# Design review: a nanobody against heat shock protein 15

Target, heat shock protein 15: MRIDKYLWCVRYYKTRNIATEACKKGHIRINGEAAKASKEVFPQDKIQIRKDQITYEIVVNDLPESRVGAKLVDLYRTDNTPPEAFEQAQAQQQAQEYYRKKGEGRPTKKDRRELEQFLENE

Starting nanobody, numbered sequentially along the chain: ELQLVESGGGLVQAGGSLTVSCAASGFTFSSYDMHWSRQAPGKERELVATILDDGSAYYADTVKGRFTISRDNAKNTLYLQMNSLKPEDTAMYYCARKEPGLFGPRYWGQGTQVTVSG

Modelled complex:
Amino acid sequence: MRIDKYLWCVRYYKTRNIATEACKKGHIRINGEAAKASKEVFPQDKIQIRKDQITYEIVVNDLPESRVGAKLVDLYRTDNTPPEAFEQAQAQQQAQEYYRKKGEGRPTKKDRRELEQFLENE
Amino acid sequence: ELQLVESGGGLVQAGGSLTVSCAASGFTFSSYDMHWSRQAPGKERELVATILDDGSAYYADTVKGRFTISRDNAKNTLYLQMNSLKPEDTAMYYCARKEPGLFGPRYWGQGTQVTVSG
């Protein structure tokens, strides 16, 4: 399976074309080496993904046949990204997808912003 | 504050069974998807099983049919029942809370060692 298709299947990019462009920009590494969009991936490959000021570090578990539902992505990749990578991102506009449970049911202005950012990244 | 404490690991003979558990505190346990991962010596950490907040469970192919993930939301406890154990299952087993969304940080426990002999 091509790396650009794989990254789209496990939902790092909204479209395959965006994943292809990320490869061309040098944002994707397989086992430490920059990957062309056509590079094949195999189980146990280590992939680095530079996206939104975060370098994700993942391991390929298995190769999906098609784009995977959000709840099932973990079956096909293991996310080993260090927590400090997320701390370095800092900016709320670059924040990761995030759900918060609210006991009172009254969201704050910050909570609505975080929900909007999460929904934009779906 | 978030805490995940795994327990129940040990030495077991091939073909045997073992249940590991994870005590969770500092968050609303029932609202989160949880998973078990493992790391064998010299290998990368890999997903073993995941359980969603609605109780739906999914397994890596290497353990499907042998392992069962479950949760007790009243006790804030995650379980992994491991049957028909093989030497290849020897690893440190980690409980993790999955953050909402695809790309949030993972929060791991300290792990519990499972060693399968024979």

All structures and binding outcomes here were computed rather than measured.

## 1. P105D

With P105D, the nanobody was predicted to bind worse than the starting design, which remained the template, the best design so far. Binder Pro105, in CDR3, had rested against target Phe86, and the variant could not be placed reliably. A carboxylate probably suited that aromatic surface poorly.

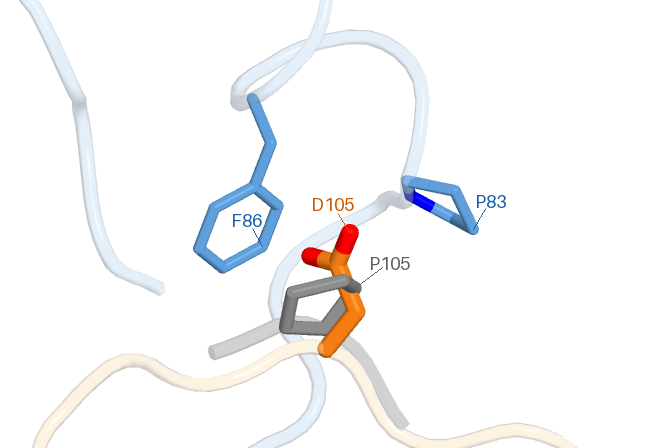
P105D laid onto the earlier pose near target Pro83 and Phe86, with the old side chain gray, the new one orange and target residues blue. Here and below, any dashes link polar atoms that lie close in one sampled model; the discussion ignores those that don't recur across predictions.

## 2. L102S+G104H

L102S+G104H made binding less likely, by the model. Binder Leu102 had contacted target Arg11 and Val73, with a backbone hydrogen bond to Arg77, while binder Gly104 grazed target Asp79 and Phe86. No dependable pose emerged. Either lost nonpolar contact or an altered loop shape could have been responsible.

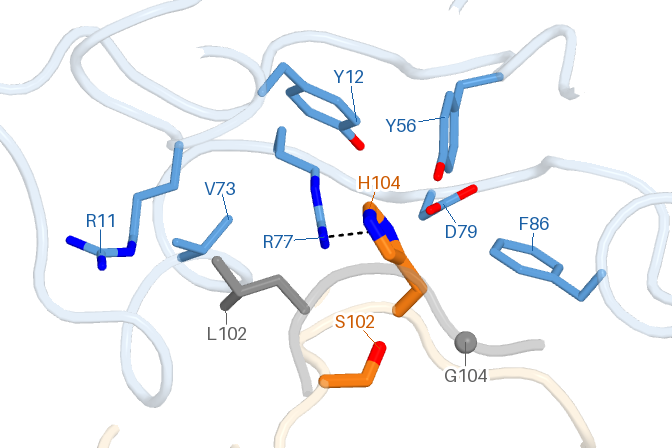
L102S+G104H near target Arg11, Val73, Arg77, Asp79 and Phe86.

## 3. K98R+F103M+R106T

K98R+F103M+R106T was predicted to bind better and became the template. Binder Arg98 kept lysine's salt bridge to target Asp74 and added packing there, though it lay near target Arg77. Binder Thr106 gave up arginine's bridge to Asp74, escaped the like charge of Arg77 and hydrogen-bonded to target Asp79.

Binder Met103 only brushed target Tyr56 and Phe86, whereas phenylalanine had lain against Arg11, Tyr12 and Tyr56. In the framework, Glu44 gained a backbone hydrogen bond to target Gln44, and Trp108 met target Thr78. A better arrangement of charges may have helped, but no replacement was isolated.

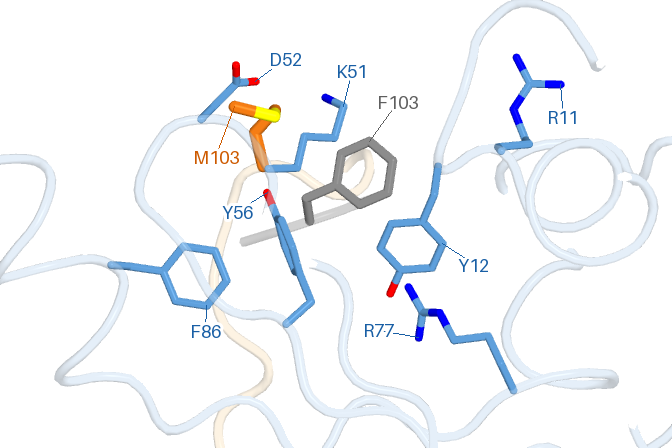
F103M among target Arg11, Tyr12, Tyr56 and Phe86.

## 4. D53N+L102P+P105T

By the model, D53N+L102P+P105T was far less likely to bind. In the template, Asp53 had skimmed target Lys71, Leu102 had met target Arg11 and Tyr12, and Pro105 had covered target Pro83 and Phe86. The variant had no trustworthy pose. Adding one proline while removing another may have reshaped CDR3.

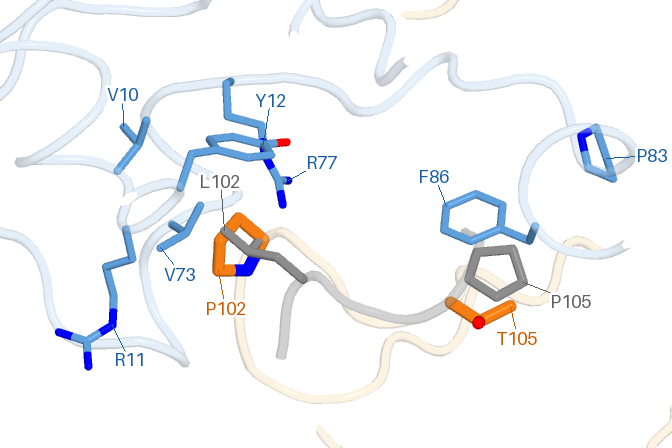
L102P+P105T near target Arg11, Tyr12, Pro83 and Phe86.

## 5. L102P+M103Y+P105V

The design with L102P+M103Y+P105V was predicted to bind much worse, and its placement was uncertain. It replaced the binder's lightly engaged Met103 along with Leu102 and Pro105, both well packed. Valine is nonpolar but lacks proline's backbone constraint, so hydrophobicity alone may not have sufficed beside target Phe86.

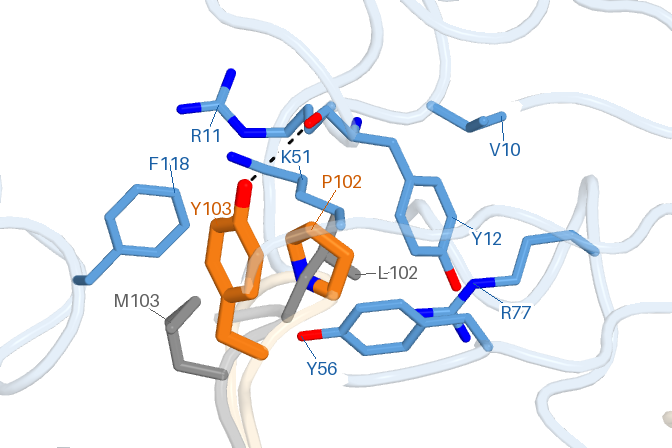
L102P+M103Y near target Arg11, Tyr12, Lys51 and Tyr56.

## 6. R98K+P105F+T106K

R98K+P105F+T106K left the nanobody far less likely to bind, by the model. The outgoing residues had supplied a salt bridge to target Asp74, packing against Pro83 and Phe86, and a hydrogen bond to Asp79. With all three changed and no reliable complex, the cause could not be assigned.

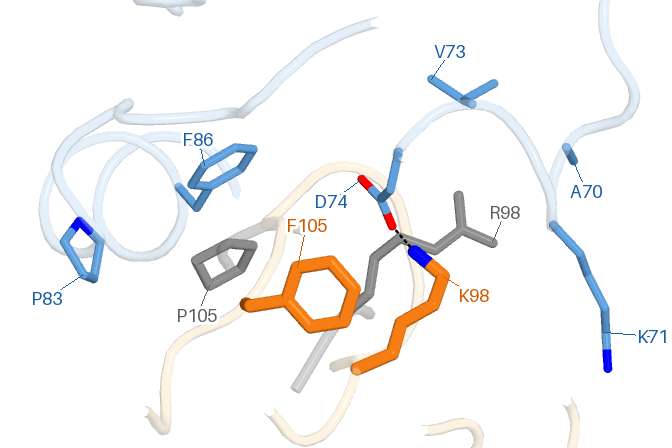
R98K+P105F near target Asp74, Pro83 and Phe86.

## 7. D33Y+L102P

D33Y+L102P was predicted to bind far better, and both replacements entered the template. In CDR1, Tyr33 traded aspartate's salt bridge with target Lys71 for packing, plausibly because an aromatic ring suits lysine's long carbon chain. Binder Pro102 retained leucine's contacts with target Arg11 and Tyr12, adding Val73 and a backbone hydrogen bond to Arg77.

Nearby, binder Pro100 settled against target Ala70, Gly101 hydrogen-bonded to that residue's backbone, and Met103 reached target Lys51. Framework Leu47 lost contact with target Asp74. Proline may have held CDR3 in a fitting shape, though its share was unresolved; designs 4 and 5 also carried it, but lacked Tyr33 and Pro105.

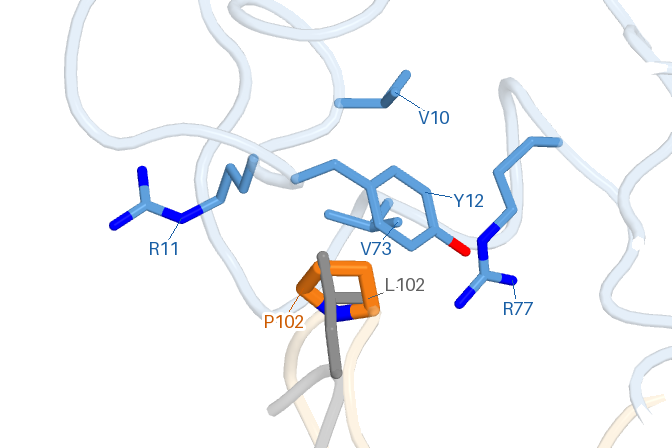
L102P beside target Arg11, Tyr12, Val73 and Arg77.

## 8. Y33R

With Y33R alone, predicted binding was far worse. Binder Arg33 still lay against target Lys71, and binder His35 gained contact with target Asp74. However, CDR3 lost both interactions with target Ala70, and its Pro102 left target Tyr12. A positive charge beside Lys71 may have unsettled the neighboring loop.

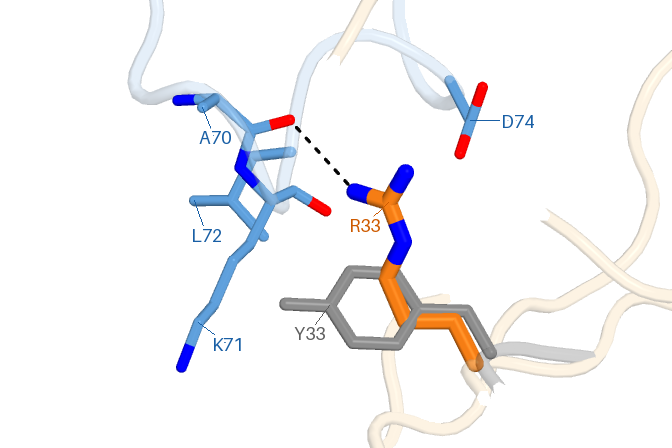
Y33R near target Ala70, Lys71 and Asp74.

## 9. Y33D+M103F+T106M

The model made Y33D+M103F+T106M much less likely to bind. Binder Asp33 recovered the salt bridge to target Lys71, and Phe103 contacted target Arg11 in place of Lys51. Binder Met106 lost threonine's hydrogen bond to target Asp79. Packing of binder Pro100 against target Ala70 and of binder Arg98 against target Asp74 also disappeared. The restored bridge apparently did not offset such losses.

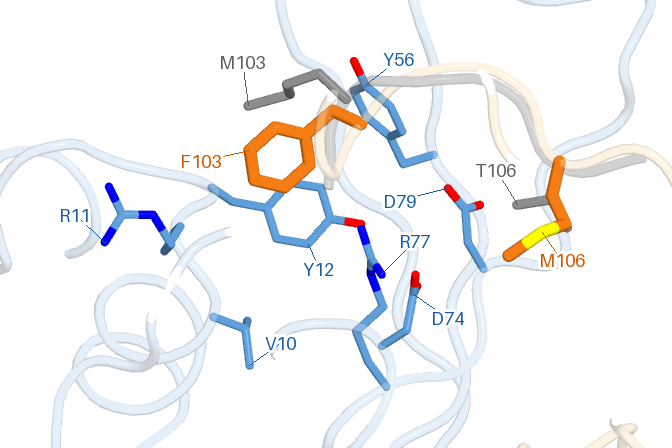
M103F+T106M near target Arg11, Tyr12, Tyr56 and Asp79.

## 10. R98K+M103G

R98K+M103G was predicted to bind far worse and yielded no convincing pose. Binder Arg98 had bridged target Asp74 and Asp79, which lysine's smaller charged group might struggle to span. Glycine removed the binder side chain resting against target Tyr12, Lys51 and Tyr56. Either change could have mattered.

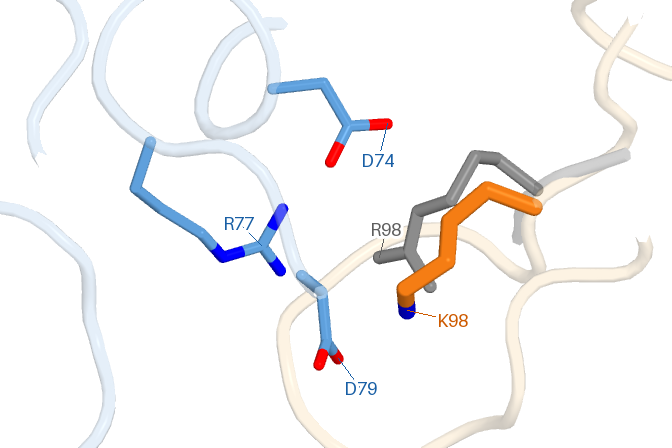
R98K beside target Asp74, Arg77 and Asp79.

## 11. G101S+T106V+Y107I

Binding was less likely with G101S+T106V+Y107I, by the model. Binder Ser101 lost glycine's backbone hydrogen bond to target Ala70. Binder Val106 still touched target Asp79 but had no hydroxyl to bond with it, and Ile107 gave up tyrosine's contact with target Pro83. New contacts from binder Arg98 and Pro102 to target Ala70 seemingly did not compensate.

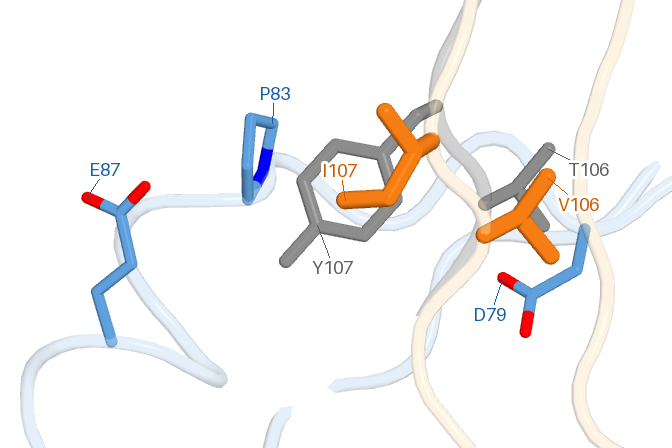
T106V+Y107I near target Asp79, Pro83 and Glu87.

## 12. P100L+M103Y+P105V

For P100L+M103Y+P105V, the prediction was much worse binding, with no settled placement. The binder's outgoing prolines had met target Ala70 and Phe86, and its Met103 had contacted target Tyr12, Lys51 and Tyr56. Losing two rings may have loosened CDR3, or tyrosine may have crowded methionine's site.

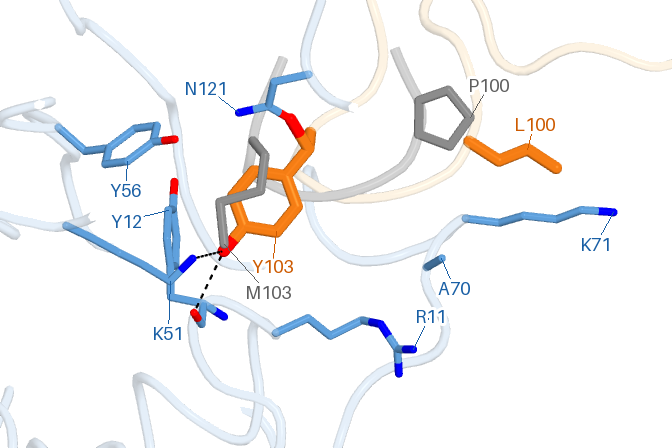
P100L+M103Y near target Tyr12, Lys51, Tyr56 and Ala70.

## 13. G104Q

G104Q was predicted to bind better and was carried into the template. Like glycine, binder Gln104 only grazed target Asp79 and Phe86, while binder Arg98 lost its salt bridge to Asp79. The contacts did not explain the gain.

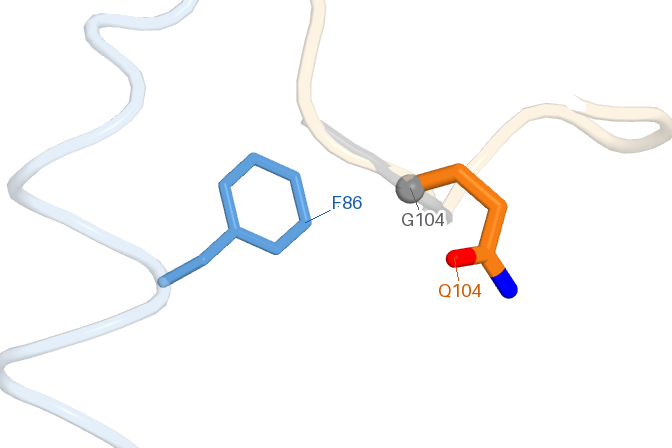
G104Q beside target Phe86.

## 14. R98K+Q104G

R98K+Q104G was far less likely to bind, by the model. Binder Lys98 touched target Asp74 without arginine's salt bridge, and Gly104 stayed marginal. Binder Pro100 lost target Ala70, and Pro102 lost target Val73 and Arg77, despite new hydrogen bonds from binder His35 and Gly101. This design differed from design 7 only by R98K, so the large drop suggested a preference for arginine.

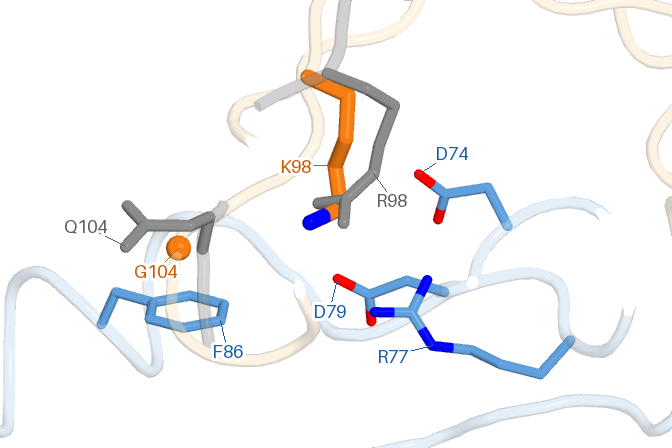
R98K+Q104G near target Asp74, Arg77, Asp79 and Phe86.

## 15. Y33K+Y59T

The nanobody carrying Y33K+Y59T was predicted to bind far worse. Binder Lys33 exchanged packing against target Lys71 for a hydrogen bond to its backbone and a salt bridge to target Asp74. Binder Thr59 lost a faint contact with target Leu75, and binder Leu52 came away from Lys71. Although more salt bridges formed elsewhere, the result suggested, with designs 8 and 9, that aromatic packing served better here than either charge.

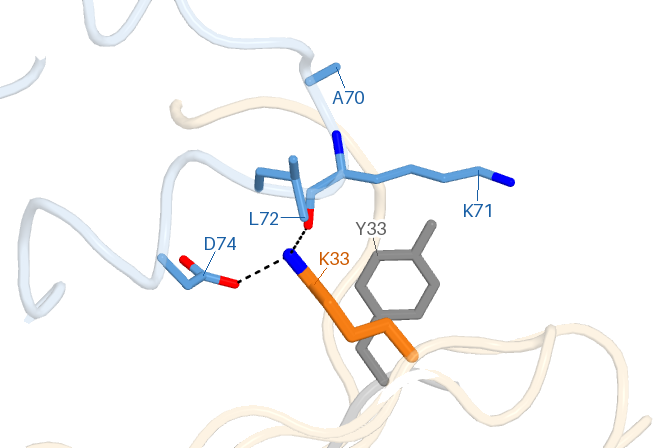
Y33K near target Lys71, Leu72 and Asp74.

## 16. Y58M+Y59I+M103L

By the model, Y58M+Y59I+M103L made binding less likely. Binder Met58 still covered target Leu72 and Leu75, and binder Leu103 kept methionine's partners. Binder Ile59 no longer brushed target Leu75, and Pro102 lost its backbone hydrogen bond to target Arg77. Differences in side-chain shape may have shifted the fit.

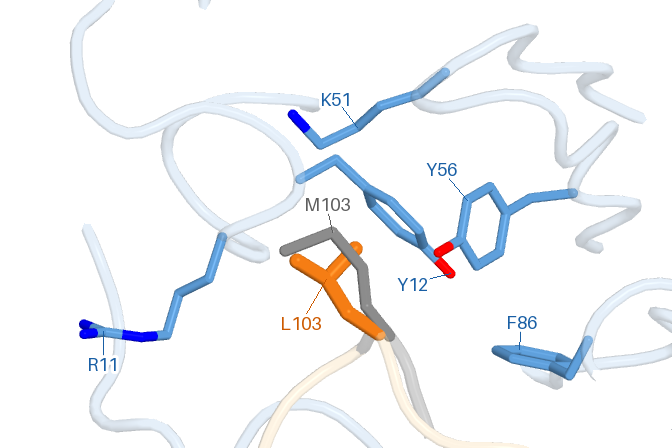
M103L among target Tyr12, Lys51 and Tyr56.

## 17. M103Y+P105F

Much worse binding was predicted for M103Y+P105F, which could not be positioned with confidence. Binder Met103 had fitted against target Tyr12, Lys51 and Tyr56, and Pro105 against target Pro83 and Phe86. Two aromatic rings may have been too bulky, but Tyr103 was never tried with Pro105 intact.

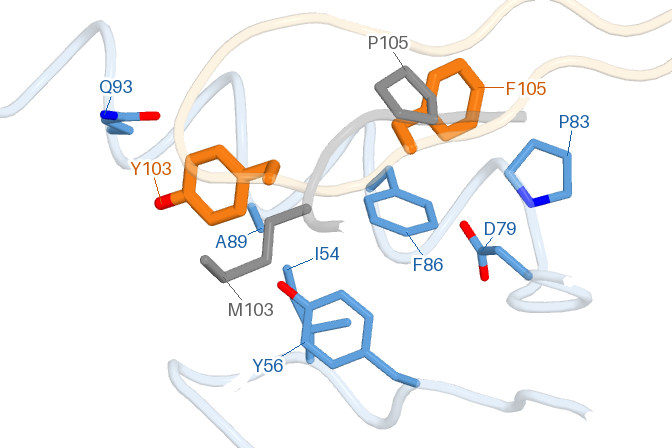
M103Y+P105F near target Tyr56, Pro83 and Phe86.

## 18. Q104R

Q104R was predicted to bind about as well as the template, which kept Gln104. Both side chains made only glancing contact with target Asp79 and Phe86, so the added charge apparently found no useful partner.

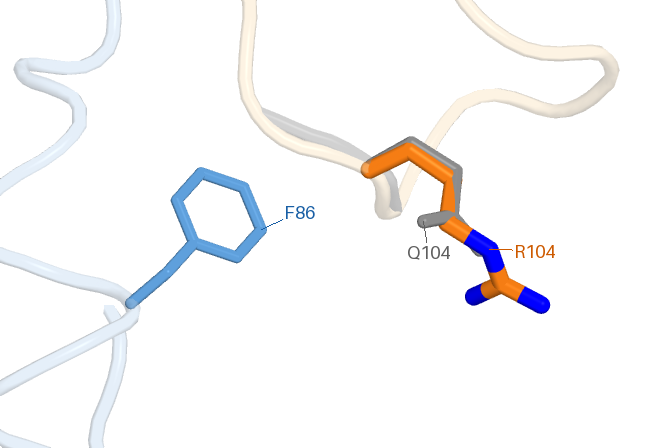
Q104R beside target Phe86.

## What the predictions favored

The best was design 13, carrying D33Y+K98R+L102P+F103M+G104Q+R106T. It was predicted to bind far better than the start, with a confidently modelled interface.

Final sequence: ELQLVESGGGLVQAGGSLTVSCAASGFTFSSYYMHWSRQAPGKERELVATILDDGSAYYADTVKGRFTISRDNAKNTLYLQMNSLKPEDTAMYYCARREPGPMQPTYWGQGTQVTVSG

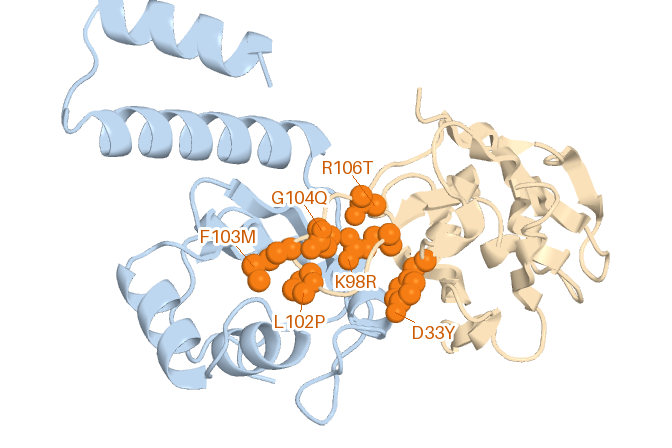
The final complex, with the target pale blue, the binder pale orange and side chains that differ from the start as orange spheres.

The predictions favored binder Tyr33 against target Lys71, and Arg98 paired with target Asp74. Along CDR3, they favored Pro100 and Gly101 at target Ala70, Pro102 against target Arg11, Tyr12 and Val73, flexible Met103 by target Tyr56, Pro105 on target Pro83 and Phe86, and Thr106's small hydroxyl-bearing side chain at target Asp79. Most of these preferences came from combined replacements. At binder position 104, glutamine beat glycine and arginine did about as well as glutamine.

Unchanged binder residues also carried the modelled interface, including Glu44 at target Lys46, Leu47 and Tyr58 at target Leu75, Leu52 at target Lys71, Tyr107 at target Pro83 and Trp108 at target Thr78.

The predictions disfavored a charge at binder position 33, even with extra salt bridges, and changes that cost CDR3 its backbone hydrogen bonds to target Ala70 or Arg77 in the later templates. Most consistently, they favored keeping binder Pro105: every design that replaced it lacked a reliable pose.